User: The target is the CRISPR-associated endoribonuclease Cas2 from Aquificota: MAMKNWVIVYDISDNKNRLKVARILKTAGFHIQRSTFYITDMGKNQVEKLVDRLRPYLNEKTDRFFVYPVEDMEVAEGYFIKPWDIFVI

The starting antibody Fv, numbered sequentially along its heavy (H:) and light (L:) chains, is: VH: EVQLVESGGGLVQPGGSLRLSCAASGFTIGDDEMHWVRQAPGKGLEWLGEIFADENYTDYADSVKGRFTISADTSKNTAYLQMNSLRAEDTAVYYCARLIIFDFDESFSYWGQGTLVTVSS VL: DIQMTQSPSSLSASVGDRVTITCRASQDVYNALAWYQQKPGKAPKLLIYSADTLQSGVPSRFSGSGSGTDFTLTISSLQPEDFATYYCQQDGSYTFTFGQGTKVEIK

Modelled complex:
């Protein structure tokens, strides 16, 4: 099972659910933009377990939640407010 | 190394008010949600509410909504429970807690030792 | 709000017994279910989170199972220090809800 990097992007309409999701995701990755997390070095099974834990906070009728496998991520262009504490090497 | 210490409990008359404090150490309260839970003598645990301190977002159980207010002072790393219009049924041990149910590397549930509030004439 | 119903409310058992406590949620909470142990005069202690994951430092005789609405805490061989009250707790809604508790007493 290969380790990968992941980007999680979401749009959760309920304020409390959005905060809960962000709290859990902060334990697994970096909060790089609004409703966007970058997770490094994680297997697909681990990501699936993480997503299962988030399901109670996701409303299939109103929310969007997507997990994308990605390569190593770095900022090519950056404007305005810099991301916090991401890409610590 | 995570510690939560409640204070401010005591005897209060019905209709009175009391403010409880929860001093946190070993983590920053803005980084986690903080909860208040009470337990009446001989009874079970009752969740009262929570605060997301960085977002200044609170939520409450129906039983205390409108009477209790949760707040935080991040400069003191302390959460507060303001209790107004107290009733005899509010007599309980009050805990503050960090109820993180999931953490990818480890999961933690930290509770204070509790502070007793007695509402009696 | 989600109602959490524990069964039994109390039980008596001997050291070495296998003990099973159940918790039913009034709606689907997926795996967002925790088990706590509380001894008299003490704050609750987390045993199990995410339905079946053992908290660090908790003895392996404790186990959790279930998903959705029906959950079970099992103690495979009861020890003297396990006489306590056990609570289930869900985080599958806006509010948290505890079960009413199950008191495990010495026979």
């Amino acid at each position: 099972m290969a380790m990968k990097n992941w980007v999680i992007v979401y749009d959760i309409s309920d304020n409390k659910n959005r905060l809960k999701v962000a709290r859990i995701l902060k334990t697994a990755g970096f909060h790089i933009q609004r409703s966007t997390f970058y997770i490094t070095d994680m297997g697909k099974n681990q990501v699936e377990k993480l997503v299962d834990r988030l399901r109670p906070y996701l409303n299939e009728k109103t929310d969007r939640f997507f997990v994308y496998p990605v390569e190593d991520m770095e900022v090519a262009e950056g404007y305005f407010i810099k991301p916090w504490d991401i890409f610590v090497i | 190394e995570v510690q939560l210490v409640e204070s401010g409990g005591g005897l209060v008359q019905p209709g009175g008010s009391l403010r409880l404090s929860c001093a946190a150490s070993g983590f920053t309260i803005g980084d986690d949600e903080m909860h208040w839970v009470r337990q009446a003598p001989g009874k079970g645990l009752e969740w009262l509410g929570e605060i997301f301190a960085d977002e200044n977002y609170t939520d409450y159980a129906d039983s205390v909504k409108g009477r209790f207010t949760i707040s935080a002072d991040t400069s003191k790393n302390t959460a507060y429970l303001q209790m107004n219009s107290l009733r005899a049924e509010d007599t309980a041990v009050y805990y503050c807690a960090r109820l993180i149910i999931f953490d990818f590397d480890e999961s933690f549930s930290y509770w204070g030792q509790g502070t007793l509030v007695t509402v009696s004439s | 709000d989600i109602q959490m119903t524990q069964s039994p409310s109390s039980l008596s058992a001997s050291v070495g017994d296998r003990v099973t406590i159940t918790c039913r949620a009034s709606q689907d909470v997926y795996n967002a279910l925790a088990w706590y142990q509380q001894k008299p005069g003490k704050a609750p202690k987390l045993l199990i989170y995410s339905a079946d994951t053992l908290q660090s430092g908790v003895p392996s005789r404790f186990s959790g199972s279930g998903s959705g609405t029906d959950f079970t805490l099992t103690i495979s061989s009861l020890q003297p220090e396990d006489f306590a009250t056990y609570y289930c707790q869900q985080d599958g809604s806006y509010t948290f809800t505890f079960g009413q508790g199950t008191k495990v007493e010495i026979k």

Expert: All structures and outcomes here are computed predictions, with none confirmed by experiment.

User: What does L:Ala32Phe do in the first round?

Expert: It is predicted to be deleterious. The alanine rests against target Pro56. The variant has no reliable pose, so contacts cannot explain the loss.

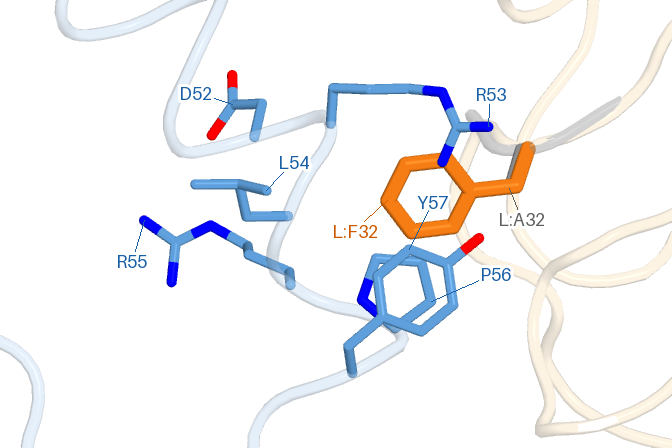
L:Ala32Phe overlaid on the earlier pose near target Pro56, with the old side chain gray, the new orange and target residues blue. In every panel, a dashed line is a polar contact in that particular model; the text follows the consensus of the predictions, so the two can differ.

User: What about H:Tyr57Lys with H:Asp59Tyr?

Expert: The pair is predicted to bind worse than the start. H:Tyr57 lies against target Lys16 and Leu19, and H:Asp59 forms a salt bridge with Lys16. The new arrangement is uncertain, but adding a positive charge and removing an acid plausibly suits that lysine poorly.

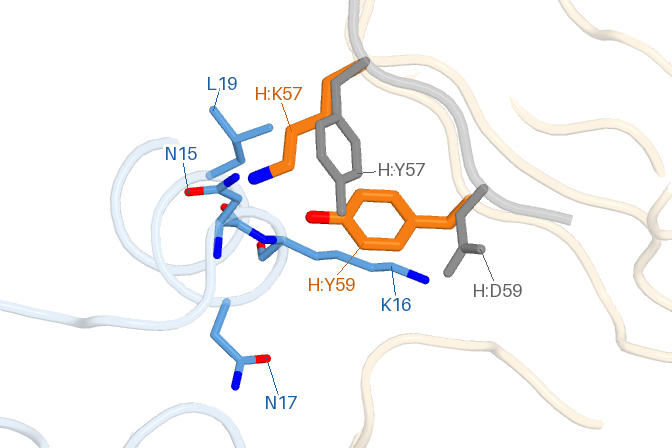
H:Tyr57Lys and H:Asp59Tyr overlaid on the earlier pose near target Lys16 and Leu19.

User: And H:Asp105Gln with L:Ala32Phe?

Expert: This is a predicted gain and becomes the current lead. H:Asp105 has no steady contact, whereas the glutamine grazes target Lys49 and Arg53. L:Phe32 packs against target Arg53 as well as Pro56. Elsewhere, target Arg23 trades some polar contacts for packing against H:Glu33 and H:Ile101. Since the phenylalanine alone is unfavorable, the glutamine appears to make the difference, at least in this pairing.

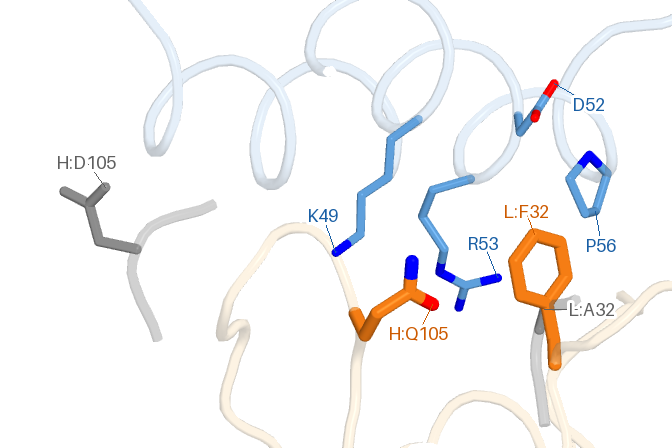
L:Ala32Phe and H:Asp105Gln with target Lys49, Arg53 and Pro56.

User: From there, how does H:Gln105Glu fare?

Expert: It is computed to be strongly unfavorable, and no dependable pose emerges. An acid might seem suited to target Lys49 and Arg53, which the glutamine brushes, so those contacts do not explain why the neutral amide is preferred.

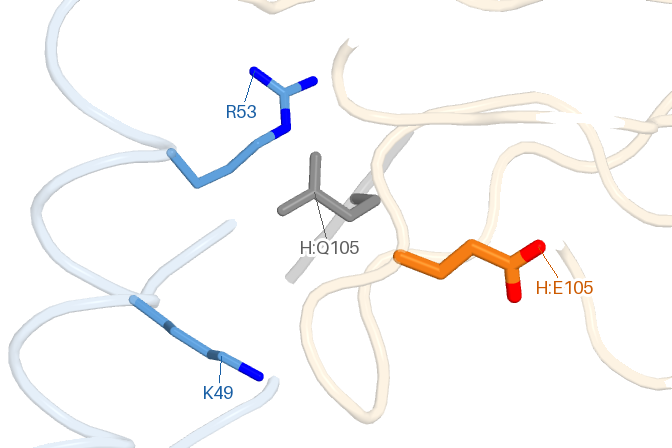
H:Gln105Glu with target Lys49 and Arg53.

User: What comes of H:Asp103Tyr with L:Phe96Asp?

Expert: A large predicted loss. In the current lead, H:Asp103 forms a salt bridge with target Lys49, and L:Phe96 skims target Lys20. Removing the bridge may hurt, but the pose is unresolved and this round cannot separate the edits.

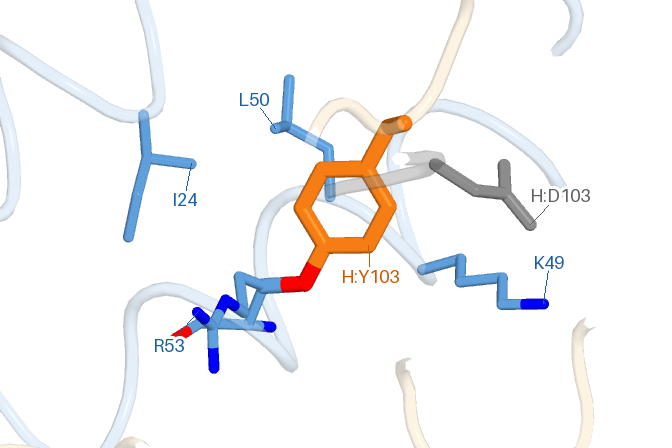
H:Asp103Tyr with target Ile24, Lys49, Leu50 and Arg53.

User: How about H:Glu55Lys with H:Phe104Leu?

Expert: They are predicted to destabilize the complex. Either residue at H:55 touches target Leu19. H:Phe104 nestles among target Ala28, Met42, Lys49 and Leu50, while leucine keeps only Leu50 and adds a backbone hydrogen bond to target Arg53. The H:Asp103 salt bridge also goes. Leucine may underfill this largely nonpolar patch, though the charge reversal could contribute.

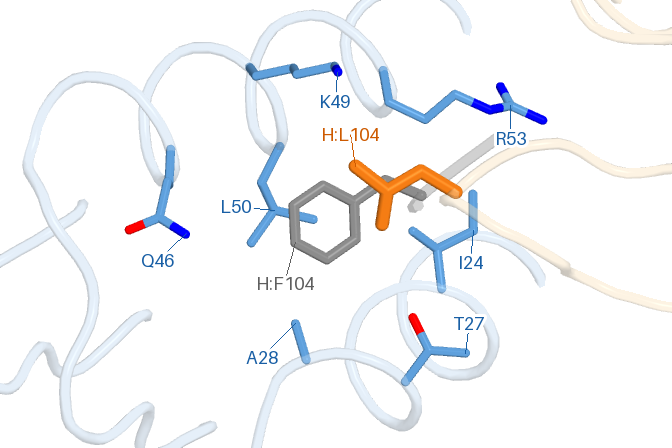
H:Phe104Leu with target Ala28, Lys49, Leu50 and Arg53.

User: What do H:Asp31Glu and H:Tyr57His do?

Expert: Together they are predicted to be neutral, and the current lead stays. H:31 loses its backbone hydrogen bond to target Arg23, and the histidine keeps target Leu19 but leaves Lys16. New contacts, including a salt bridge from H:Glu55 to target Lys26, may compensate.

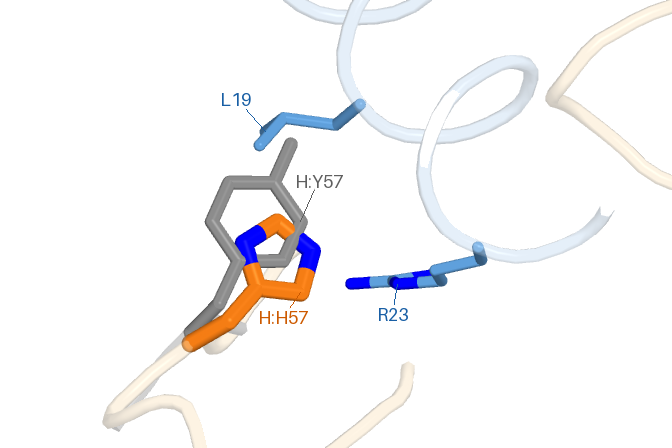
H:Tyr57His near target Leu19 and Arg23, with the old binder overlaid on the new pose.

User: And H:Glu50Gln with H:Phe104Glu?

Expert: This variant is predicted to bind far worse and cannot be placed reliably. It removes both the charge pairing with target Lys16 and the ring against target Ala28, Met42 and Leu50, where burying a glutamate would probably be costly.

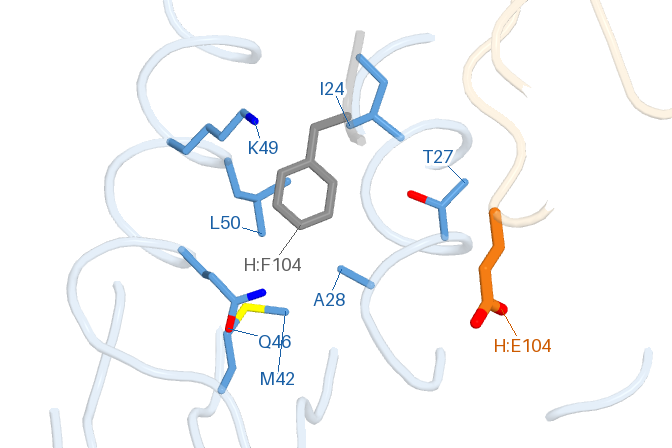
H:Phe104Glu overlaid on the earlier pose near target Ala28, Met42 and Leu50.

User: What about H:Tyr57Trp with H:Phe104Asn?

Expert: They are predicted to be strongly deleterious. With the pose uncertain, the reasons are tentative: tryptophan may crowd target Lys16 and Leu19, and a small, polar asparagine may replace the phenylalanine's nonpolar packing poorly.

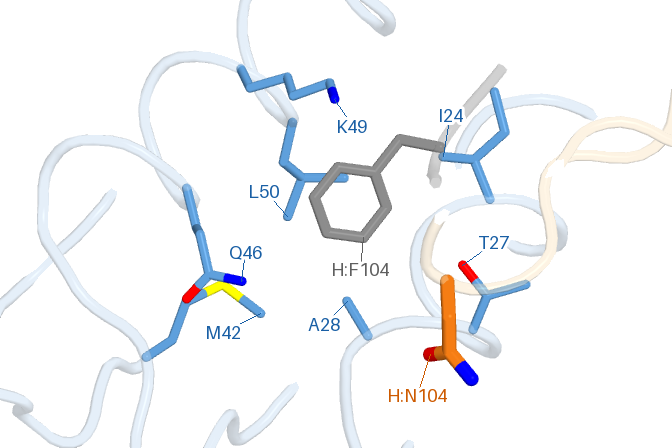
H:Phe104Asn overlaid on the earlier pose near target Ala28, Met42 and Leu50.

User: What does H:Asp103Tyr do alone?

Expert: It gives a large predicted loss even without the L:Phe96Asp edit. Tyrosine cannot keep the salt bridge to target Lys49 and is much bulkier. Without a trustworthy pose, either could be the cause.

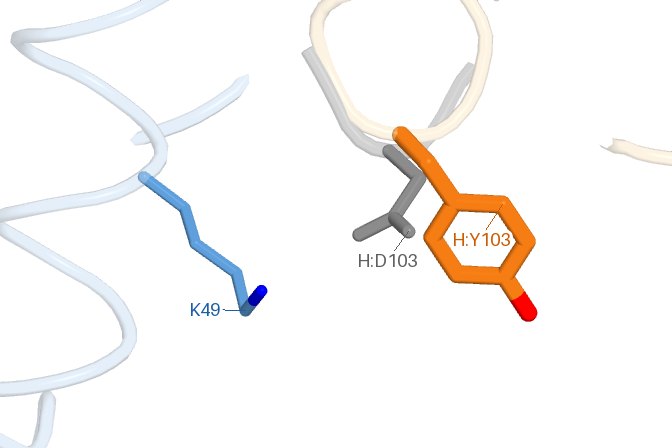
H:Asp103Tyr with target Lys49.

User: How do H:Asp59Glu and H:Leu99Met fare?

Expert: They are computed to be highly unfavorable, with no settled pose. H:Asp59 pairs with target Lys16, and H:Leu99 just reaches target Lys20. Both edits preserve chemical character, so length or shape may matter at one or both sites.

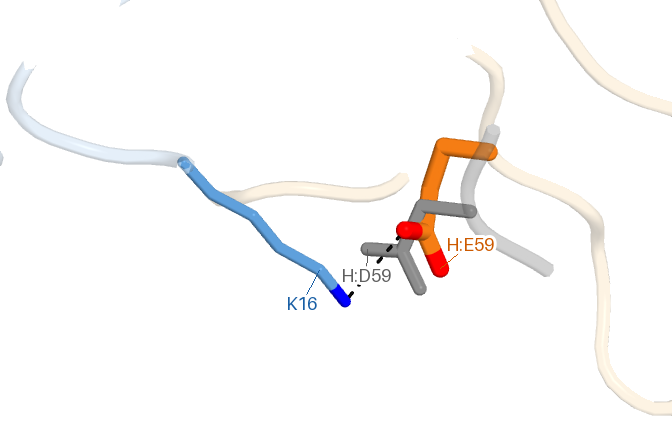
H:Asp59Glu with target Lys16.

User: And H:Glu106Pro?

Expert: It is predicted to be beneficial and joins the current lead. The glutamate forms salt bridges with target Lys20 and Arg53 and a hydrogen bond with target Tyr57, while proline keeps only the packing against Arg53. However, H:Glu50 now pairs with Lys20, and H:Gln105 hydrogen-bonds to Arg53. Proline restricts the backbone and may hold CDR-H3 in a shape that serves its neighbors.

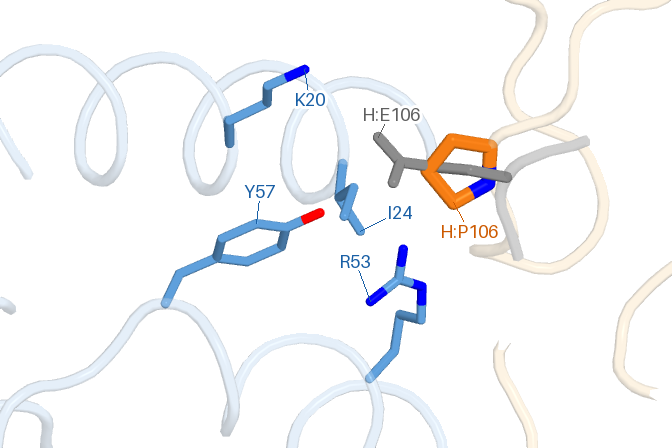
H:Glu106Pro with target Lys20, Arg53 and Tyr57.

User: What about H:Asp103Trp with L:Asp91Phe?

Expert: The pair is predicted to destabilize the complex greatly. These aspartates form salt bridges with target Lys49 and Arg53, respectively. The new geometry is unclear, but aromatic rings cannot supply that charge pairing, which is a likely cost.

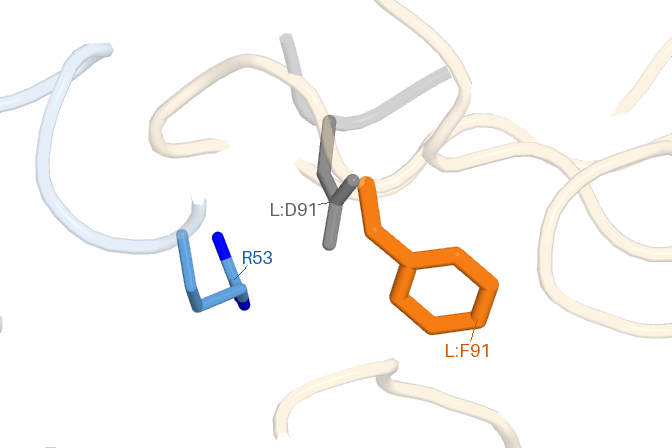
L:Asp91Phe with target Arg53.

User: What does H:Asp31Ser do?

Expert: It is computed to be unfavorable. The aspartate lightly touches target Arg23, and serine makes no steady contact. The effect may be indirect: salt bridges from H:Glu50 to target Lys16 and H:Asp54 to Arg23 disappear, although H:Glu33 and H:Glu55 gain others.

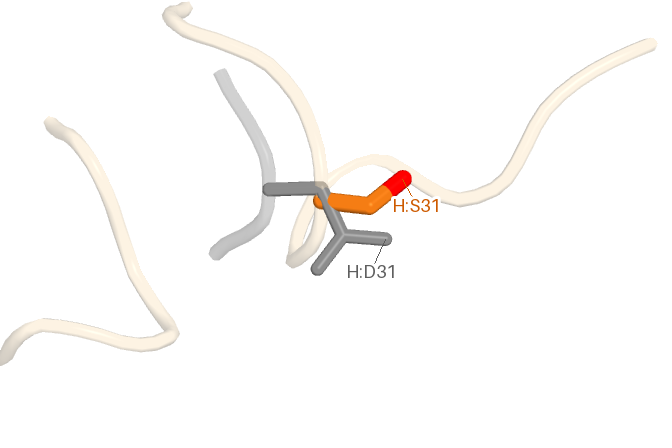
H:Asp31Ser, with no target residue close enough to draw.

User: And H:Ile101Met with L:Phe32His?

Expert: The predicted loss is large, and the variant's placement is unreliable. H:Ile101 fits against target Arg23, Ile24 and Thr27, and L:Phe32 against target Arg53 and Pro56. A flexible methionine or a more polar histidine may pack less well.

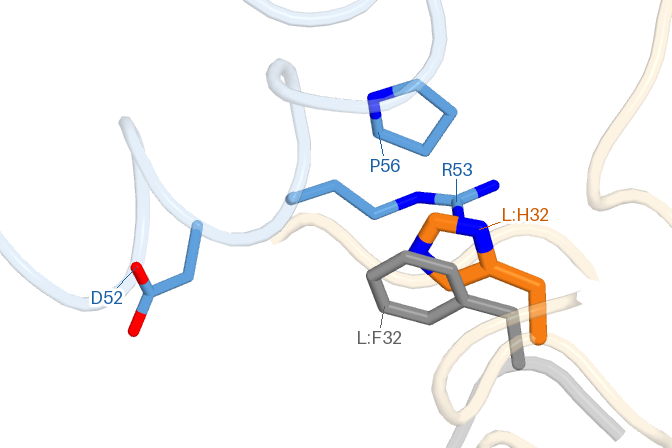
L:Phe32His with target Asp52, Arg53 and Pro56.

User: How about H:Asp32Ser with H:His35Arg?

Expert: They are predicted to bind much worse. H:Asp32 makes a backbone hydrogen bond to target Arg23, and H:His35 grazes target Lys20. No clear pose results, but a more positive loop may be repelled by this basic helix.

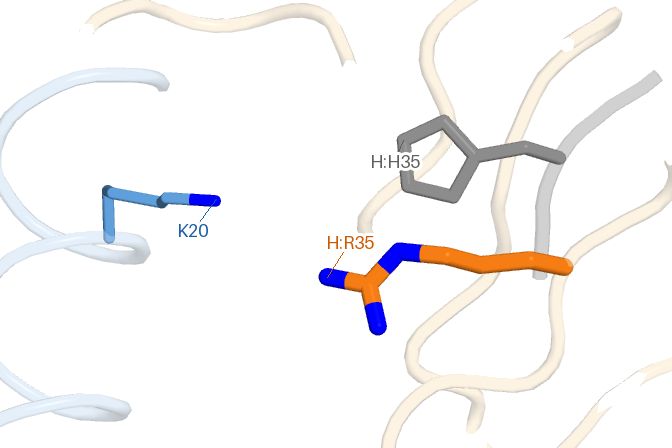
H:His35Arg with target Lys20.

User: What about L:Tyr30Arg with L:Tyr94Ser?

Expert: They are predicted to stabilize the complex, and both enter the current lead. Packing at L:30 shifts from target Pro56 to Arg55, despite the like charges. The serine keeps the backbone hydrogen bond to target Lys16 but packs against target Tyr57 instead of that lysine. These contacts do not clearly explain the gain, and neither edit can be credited alone.

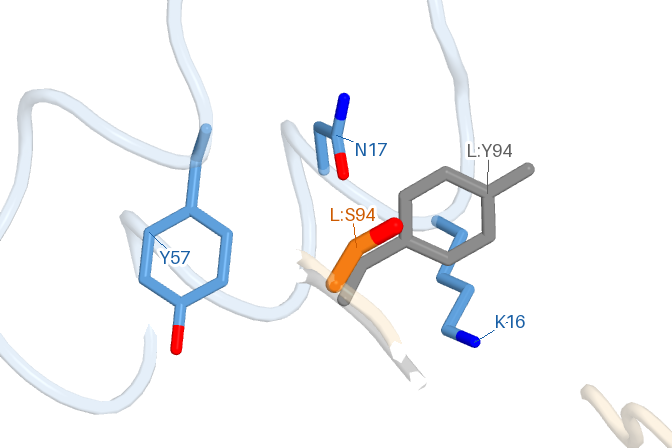
L:Tyr94Ser with target Lys16, Asn17 and Tyr57.

User: Which design is best overall?

Expert: The one carrying H:Asp105Gln, H:Glu106Pro, L:Tyr30Arg, L:Ala32Phe and L:Tyr94Ser. Its interface is modelled confidently, and it is predicted to bind far better than the start: VH: EVQLVESGGGLVQPGGSLRLSCAASGFTIGDDEMHWVRQAPGKGLEWLGEIFADENYTDYADSVKGRFTISADTSKNTAYLQMNSLRAEDTAVYYCARLIIFDFQPSFSYWGQGTLVTVSS VL: DIQMTQSPSSLSASVGDRVTITCRASQDVRNFLAWYQQKPGKAPKLLIYSADTLQSGVPSRFSGSGSGTDFTLTISSLQPEDFATYYCQQDGSSTFTFGQGTKVEIK

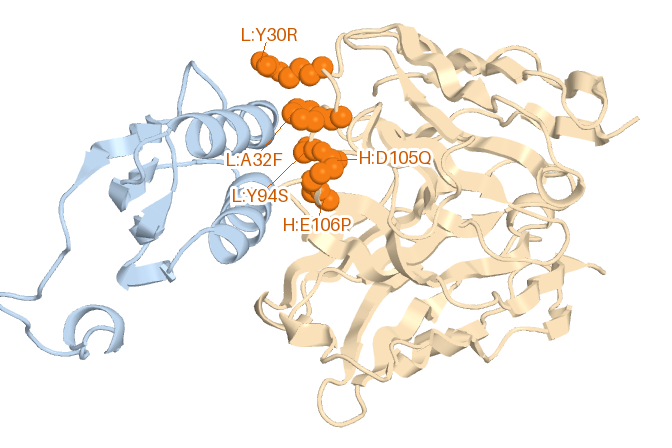
The final complex, with the target pale blue, the binder pale orange and side chains that differ from the start as orange spheres.

User: What does this target want from a binder?

Expert: The predictions favor well-placed acids facing its basic helices: H:Glu33, H:Glu50 and H:Asp59 around target Lys16 and Lys20, H:Asp31 and H:Asp54 near target Arg23, H:Asp103 at target Lys49, and L:Asp91 at target Arg53. Of these, only H:Asp31 and H:Asp103 are supported by single edits.

They also favor nonpolar packing, with H:Phe104 against target Ala28 and Leu50, H:Ile101 against target Ile24, and H:Phe52 and a ring at H:57 against target Leu19, though this rests on contacts and paired edits. Beside target Arg53, they prefer glutamine at H:105 and proline at H:106 to acids, so charge matching alone is a poor guide.

The predictions argue against bulky aromatics at H:103 and, less directly, against smaller or polar residues at H:104 and added positive charge near target Lys16 and Lys20.